Antibody Fv variants against an FeS cluster biogenesis domain-containing protein

Target sequence: MKYLIDAIMDIAKENPDGFTIELSTLLKVEKGFSIAYKETQNCFGVDGLEIVIEHAKRHGNVVGGWLNEDNNLFYFDSVKILEDEREAIRLGIENEQIAIFDLTNLRLIKL

Starting Fv, with the heavy and light chains each numbered sequentially: VH: QITLKESGPTLVKPTQTLTLTCTVSGFSETYYEDNWIRQPPGKALEWLGVINWMDSKLYNAAFMSRLTITKDNSKNQVVLTMNNMDPVDTATYYCARIDYDEDLEKKGYWGQGTLVTVSS VL: DIQMTQSPSSLSASVGDRVTITCKASQDIDKKLAWYQQKPGKAPKLLIYDTSTRETGVPDRFSGSGYGTDFTFTISSLQPEDIATYFCQQTYKGPSTFGQGTKLEIK

The two are predicted to dock like this:
Amino acid sequence: MKYLIDAIMDIAKENPDGFTIELSTLLKVEKGFSIAYKETQNCFGVDGLEIVIEHAKRHGNVVGGWLNEDNNLFYFDSVKILEDEREAIRLGIENEQIAIFDLTNLRLIKL
Amino acid sequence: QITLKESGPTLVKPTQTLTLTCTVSGFSETYYEDNWIRQPPGKALEWLGVINWMDSKLYNAAFMSRLTITKDNSKNQVVLTMNNMDPVDTATYYCARIDYDEDLEKKGYWGQGTLVTVSS
Amino acid sequence: DIQMTQSPSSLSASVGDRVTITCKASQDIDKKLAWYQQKPGKAPKLLIYDTSTRETGVPDRFSGSGYGTDFTFTISSLQPEDIATYFCQQTYKGPSTFGQGTKLEIK
Repeated sequence: MKYLIDAIMDIAKENPDGFTIELSTLLKVEKGFSIAYKETQNCFGVDGLEIVIEHAKRHGNVVGGWLNEDNNLFYFDSVKILEDEREAIRLGIENEQIAIFDLTNLRLIKL
Repeated sequence: QITLKESGPTLVKPTQTLTLTCTVSGFSETYYEDNWIRQPPGKALEWLGVINWMDSKLYNAAFMSRLTITKDNSKNQVVLTMNNMDPVDTATYYCARIDYDEDLEKKGYWGQGTLVTVSS
Repeated sequence: DIQMTQSPSSLSASVGDRVTITCKASQDIDKKLAWYQQKPGKAPKLLIYDTSTRETGVPDRFSGSGYGTDFTFTISSLQPEDIATYFCQQTYKGPSTFGQGTKLEIK
């Protein structure tokens, strides 16, 4: 846990606009659609990141961070990666997300 | 190892803007979270918001419309600004830092607090 | 918002007694609960975080347990200097919220 928190904090510092990483490798996820899980919304601080990491380990094994340009807050998310846009949109709606991210084309898809 | 001290006015009039400054002295860790918390006389603590080492912020939604937290890194200061003060905002205001050491264990540091009275 | 409810609101005990205070969260907060001591006229002091981890320098007589929504703070043998108000805090989700406090007095 401490290793992952420290690594992700360093990645966040170097990527203020956002990132998406796979926990087993700490490598960037560069393809597919990123869908945040509802359960980790509003987790904050180091305590919140710990919760996000534990959720990700039990689910998609991917953690994302992104800057919400509307309120200037940086969020950590447990995310699921899907290849199919239609399935990604459905899962985003199911998780009550206002948007999902297309990693392949670097575009936000508002729901 | 660190000391926090709140400074600012102790009396403000209704509708005025409160500005409190938290000055941080001493050695601190790379990862930290600076909180503003208030305590009305005889009542529970109320969390107002937080700003961390990356300038990421989160505000209590109840105060979000009139609350701003900023940092002045050149002076090692964290600043609370709260608009449109009302007598119900009379409280002791604290700044508090949670430091995370190299093992990510927490150390909590609180200022002594400053009583702010909102009265005509 | 996650509401934190403490019980009891006040408590009288004798030196040497075992003291137990409970804190209930309105929703699951995992282990993300802290306990604070606030002596009269002083700022709160962090005693315990993550349910059961004592901050450096906190005496062994202070302990915590629980998970999810139900948490317990214990003083194993009450000392005269432990007269204070004790607060729980959830650090799981924003906004962070505190219990209303438990005032502890010595008989």

All structures and binding effects here come from computation, not measurement.

1. Heavy W53F was likely an improvement and was kept. In CDR-H2, tryptophan had rested against target Met9 and Val46, whereas phenylalanine touched only Met9. Heavy Tyr31 picked up target Val46 and heavy Met54 reached target Phe74, so the smaller ring may have let its neighbors settle closer.

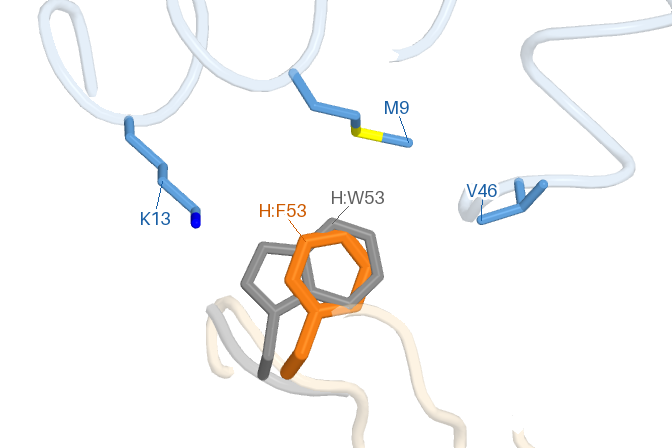
Heavy W53F, with the old side chain gray, the new one orange, and target Met9, Lys13 and Val46 blue. These views use one predicted model apiece and draw its polar contacts as dashes; the text counts only contacts that most of the models share.

2. Heavy S56N + E102D undermined the predicted interaction and was dropped. Heavy Asn56 added contact with target Leu73 but lacked serine's hydrogen bond to the target Phe74 backbone. In CDR-H3, heavy residue 102 lost its backbone hydrogen bond to target Lys2. Either loss could have mattered.

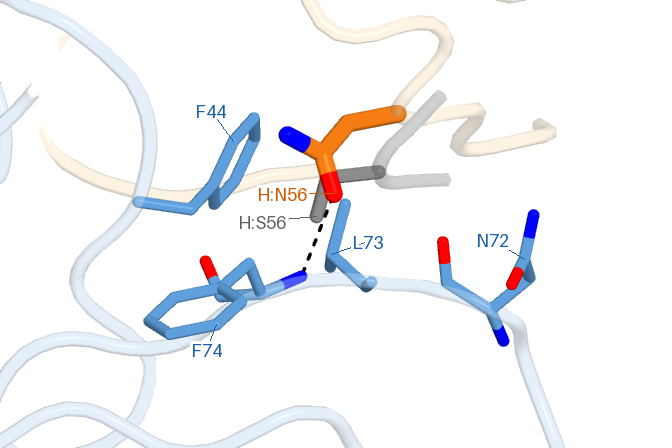
Heavy S56N beside target Phe44, Asn72, Leu73 and Phe74.

3. Heavy T30E + S56Y + light Y92F was computed as positive for binding and became the best design so far. Heavy Tyr56 traded serine's hydrogen bond for one to the target Ala12 backbone and lay against target Leu67 and Phe74. Light Phe92, in CDR-L3, added target Cys43, while heavy residue 30 had no stable contact before or after.

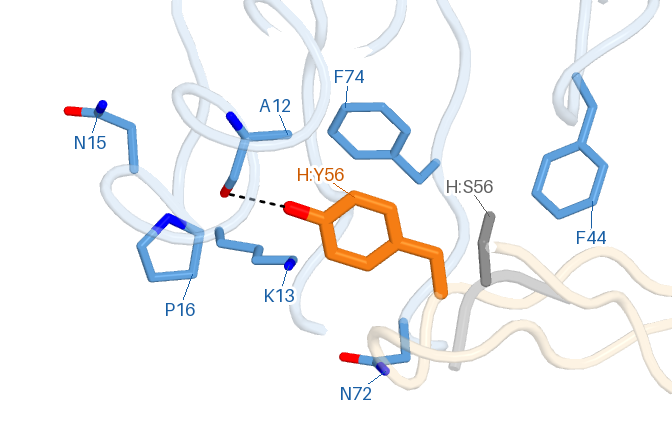
Heavy S56Y near target Ala12, Lys13, Phe44 and Phe74.

4. Light F92Y was likely a setback, so phenylalanine stayed. Restoring the hydroxyl preserved contact with target Ile51 but lost Cys43. This reversal isolated one helpful swap from variant 3 and suggested that the site prefers a nonpolar ring.

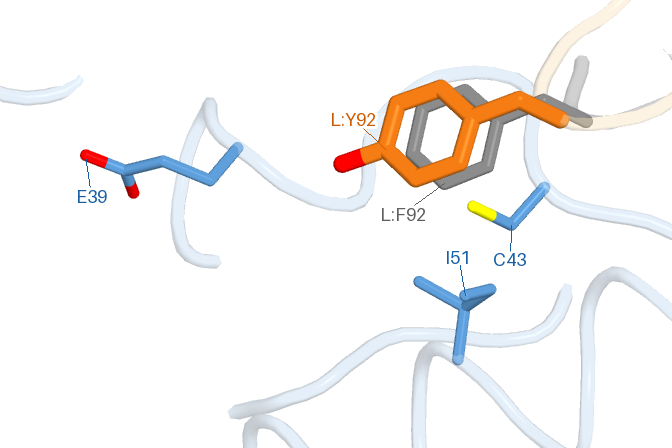
Light F92Y beside target Glu39, Cys43 and Ile51.

5. With heavy Y56N + light K32F, the modelled interaction was severely undermined, and the variant was discarded. Heavy Asn56 kept target Phe74 but lost Ala12 and Leu67. In CDR-L1, light Phe32 still touched target Asp47 and Ile51, but a neutral ring could not replace lysine's salt bridges to target Asp47 and Glu50.

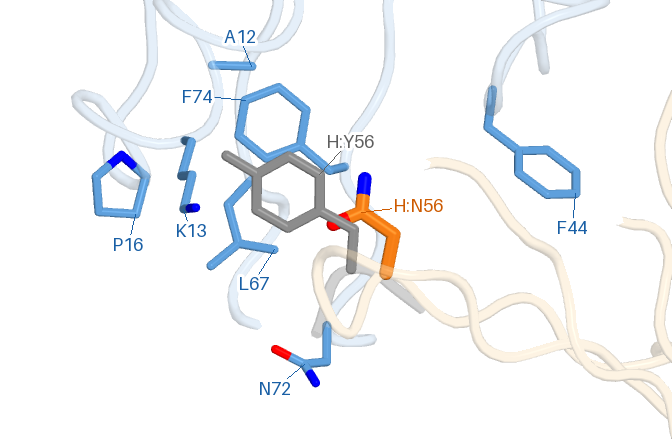
Heavy Y56N among target Ala12, Leu67, Asn72 and Phe74.

6. Against the best design so far, heavy L58A + light K32F was computed as strongly negative for binding and was rejected. No reliable pose emerged. The swaps removed a leucine that had covered target Phe44 and Tyr75, along with the salt-bridging lysine, and their effects could not be separated.

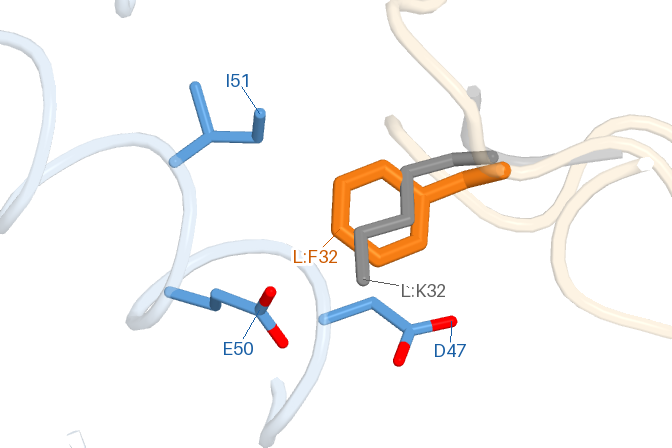
Light K32F with target Asp47, Glu50 and Ile51.

7. Heavy E33I + V50K + Y100F was likely a major setback and was dropped. Heavy Glu33 had hydrogen-bonded to the target Val46 backbone, heavy Val50 had touched target Phe44, and heavy Tyr100 had leaned on target Val46. The variant could not be placed with confidence, though a new charge beside nonpolar Phe44 was one plausible cost.

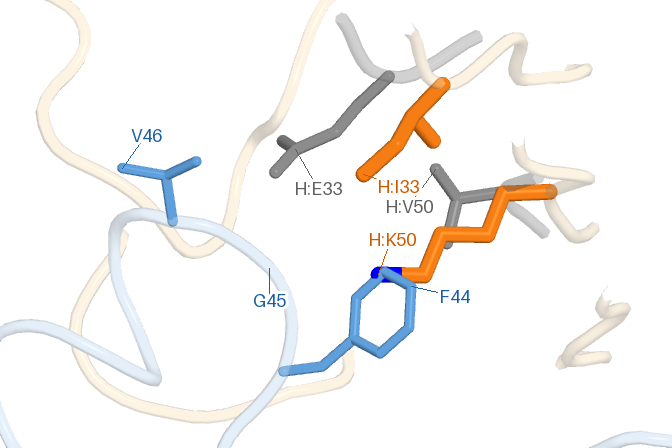
Heavy V50K + E33I overlaid on the earlier pose, with target Phe44, Gly45 and Val46.

8. Heavy Y56N alone undermined the predicted interaction, so tyrosine stayed. The shorter side chain lost target Ala12 and Leu67, heavy Lys57 let go of target Asn72, and heavy Glu33 lost its hydrogen bond. The decline was milder than in variant 5, implying that light K32F had added harm there.

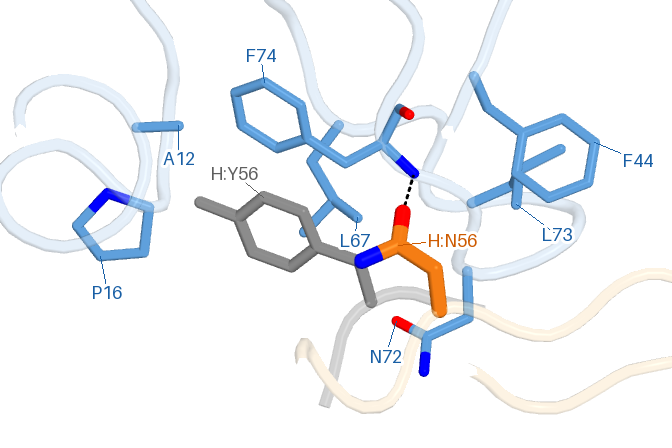
Heavy Y56N near target Ala12, Leu67, Leu73 and Phe74.

9. Heavy E33F + light D30V was computed as strongly negative for binding and was set aside. Valine removed a like charge near target Glu54, but phenylalanine could not supply glutamate's hydrogen bond to the target Val46 backbone. The ring may also have crowded that backbone, although there was no dependable pose to show it.

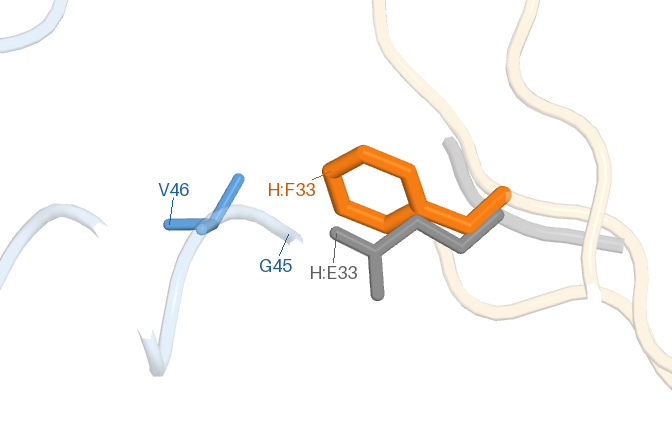
Heavy E33F overlaid on the earlier pose, with target Gly45 and Val46.

10. Heavy Y56T + light T53N was likely a large setback and was not kept. Heavy Thr56 touched target Leu73 and Phe74 but lacked tyrosine's reach to Ala12 and Leu67, and heavy Leu58 lost target Tyr75. Light residue 53, in CDR-L2, made no lasting contact either way, which pointed toward the heavy swap.

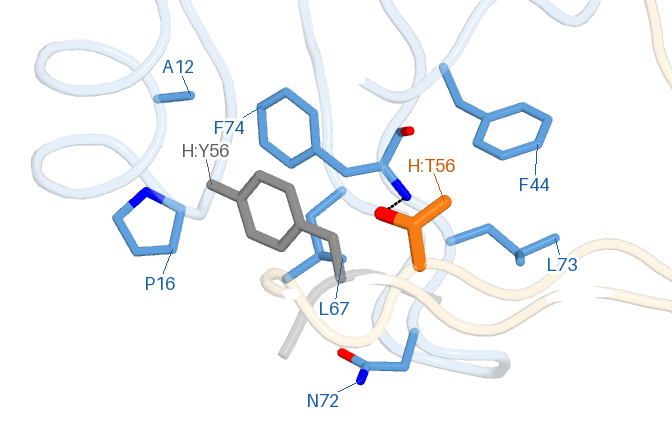
Heavy Y56T beside target Ala12, Leu67, Leu73 and Phe74.

11. Heavy N52D + Y56N + light K32F reinforced the modelled interaction and became the best design so far. Heavy Asn56 now met target Phe44 and Leu73 and hydrogen-bonded to the Phe74 backbone. Light Phe32 again lay against target Asp47 and Ile51 without salt bridges. Only heavy N52D distinguished this from variant 5, so it accounted for the turnaround. Because the aspartate merely grazed target Phe44 and Gly45, it probably acted indirectly, perhaps by reseating CDR-H2.

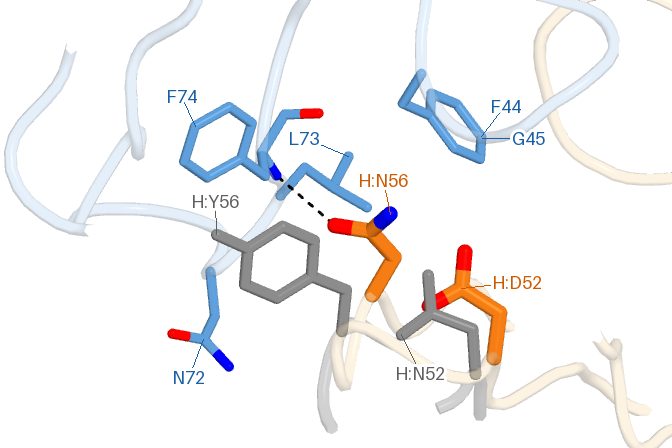
Heavy Y56N + N52D, with the old binder overlaid on the new pose, near target Phe44, Gly45, Leu73 and Phe74.

12. Heavy L58A + light D30Q + light T53N was computed as negative for binding and was discarded. Alanine gave up leucine's contacts with target Phe44 and Leu73. Light Gln30 only brushed target Ile51 and light Asn53 held no contact, leaving the lost hydrophobic packing as the likeliest cause.

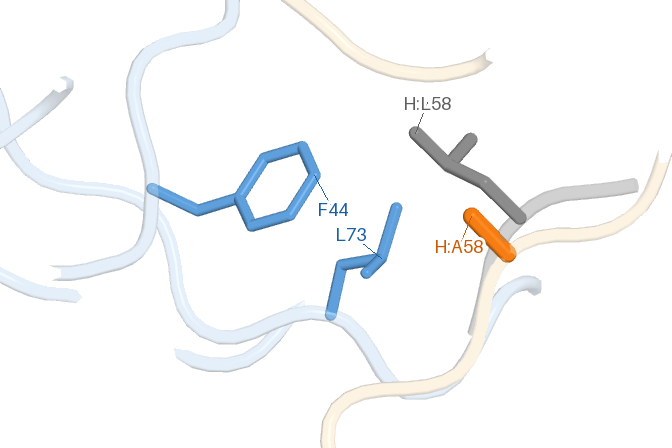
Heavy L58A beside target Phe44 and Leu73.

13. Light G94W was likely a major setback, so glycine stayed. Tryptophan pressed against target Phe44, which glycine had scarcely reached, but neighboring light Lys93 lost target Cys43 and its hydrogen bond to the target Glu39 backbone. Added bulk or reduced flexibility may have displaced CDR-L3.

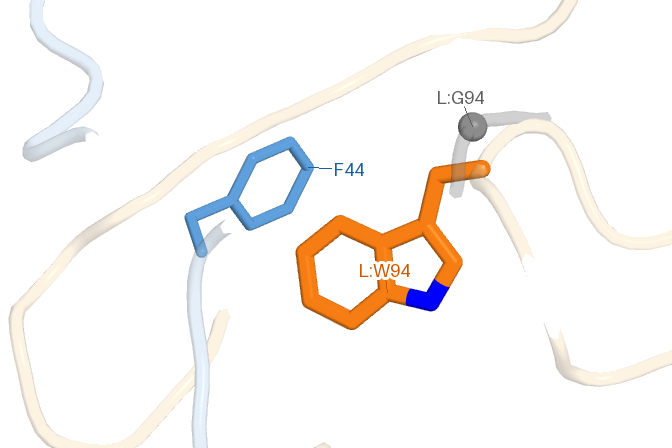
Light G94W next to target Phe44.

14. With heavy Y100I + light F32N + light K93E, the predicted interaction was badly undermined, and the variant was dropped. No trustworthy pose remained. The swaps removed aromatic rings that had met target Val46, Asp47 and Ile51, and put an acid where lysine had donated hydrogen bonds to the target Glu39 and Gln41 backbones. Any of these could have contributed.

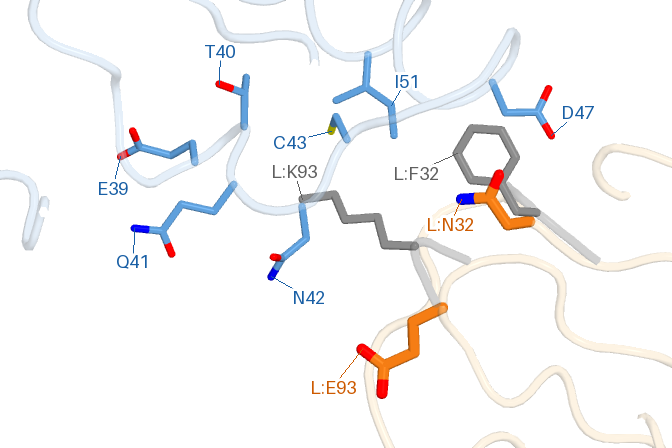
Light K93E + F32N overlaid on the earlier pose, with target Glu39, Gln41, Asp47 and Ile51.

15. Against the best design so far, light T51A + T53N was computed as positive for binding and was kept. Neither CDR-L2 position held a stable target contact before or after, so the contacts did not explain the gain.

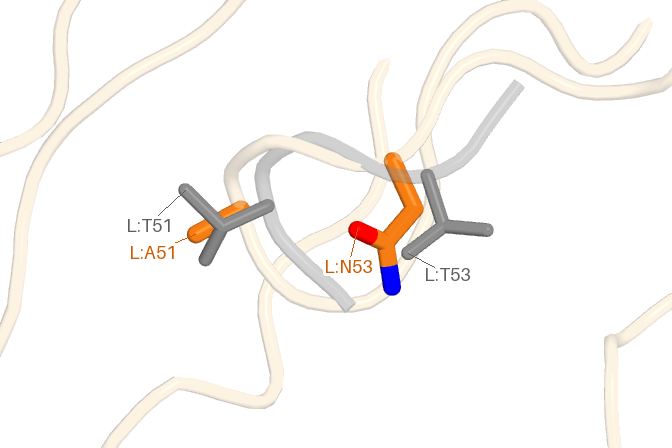
Light T51A + T53N, with no target residue close enough to draw.

Variant 15 was the best overall, with a confidently modelled interface and far better predicted binding than the start. It carried heavy T30E + N52D + W53F + S56N and light K32F + T51A + T53N + Y92F.

Final Fv: VH: QITLKESGPTLVKPTQTLTLTCTVSGFSEEYYEDNWIRQPPGKALEWLGVIDFMDNKLYNAAFMSRLTITKDNSKNQVVLTMNNMDPVDTATYYCARIDYDEDLEKKGYWGQGTLVTVSS VL: DIQMTQSPSSLSASVGDRVTITCKASQDIDKFLAWYQQKPGKAPKLLIYDASNRETGVPDRFSGSGYGTDFTFTISSLQPEDIATYFCQQTFKGPSTFGQGTKLEIK

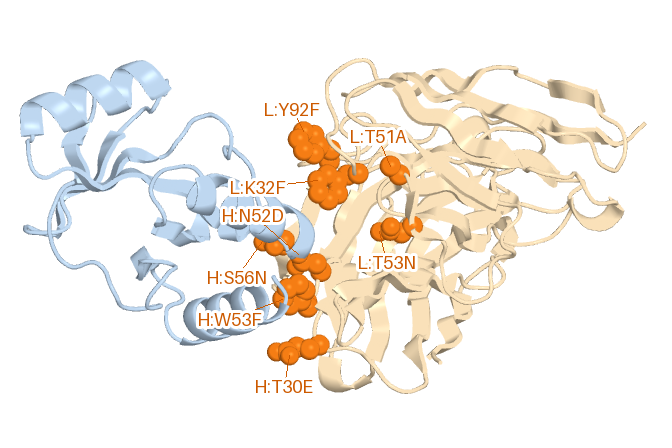
The final complex, with the target pale blue, the binder pale orange and side chains changed from the start as orange spheres.

The predictions favored nonpolar side chains over the target's hydrophobic patches: heavy Phe53 on target Met9 and Val46, heavy Leu58 on target Phe44 and Leu73, and light Phe92 on target Ile51. Polar links complemented them, from light Lys93 to the target Glu39 and Gln41 backbones, heavy Glu30 to target Lys13, heavy Lys106 to target Asp47 and light Lys31 to target Glu50, though none was tested alone.

Two choices depended on context. Alongside heavy Asn52, the predictions preferred heavy Tyr56 and light Lys32, while the pairing of heavy Asn56 and light Phe32 paid off only with heavy Asp52. They disfavored tryptophan at heavy 53 or light 94 and a ring hydroxyl at light 92. Less certainly, since these swaps came in combinations, they argued against trimming heavy Leu58, making heavy Glu33 hydrophobic, replacing heavy Tyr100 or reversing the charge of light Lys93.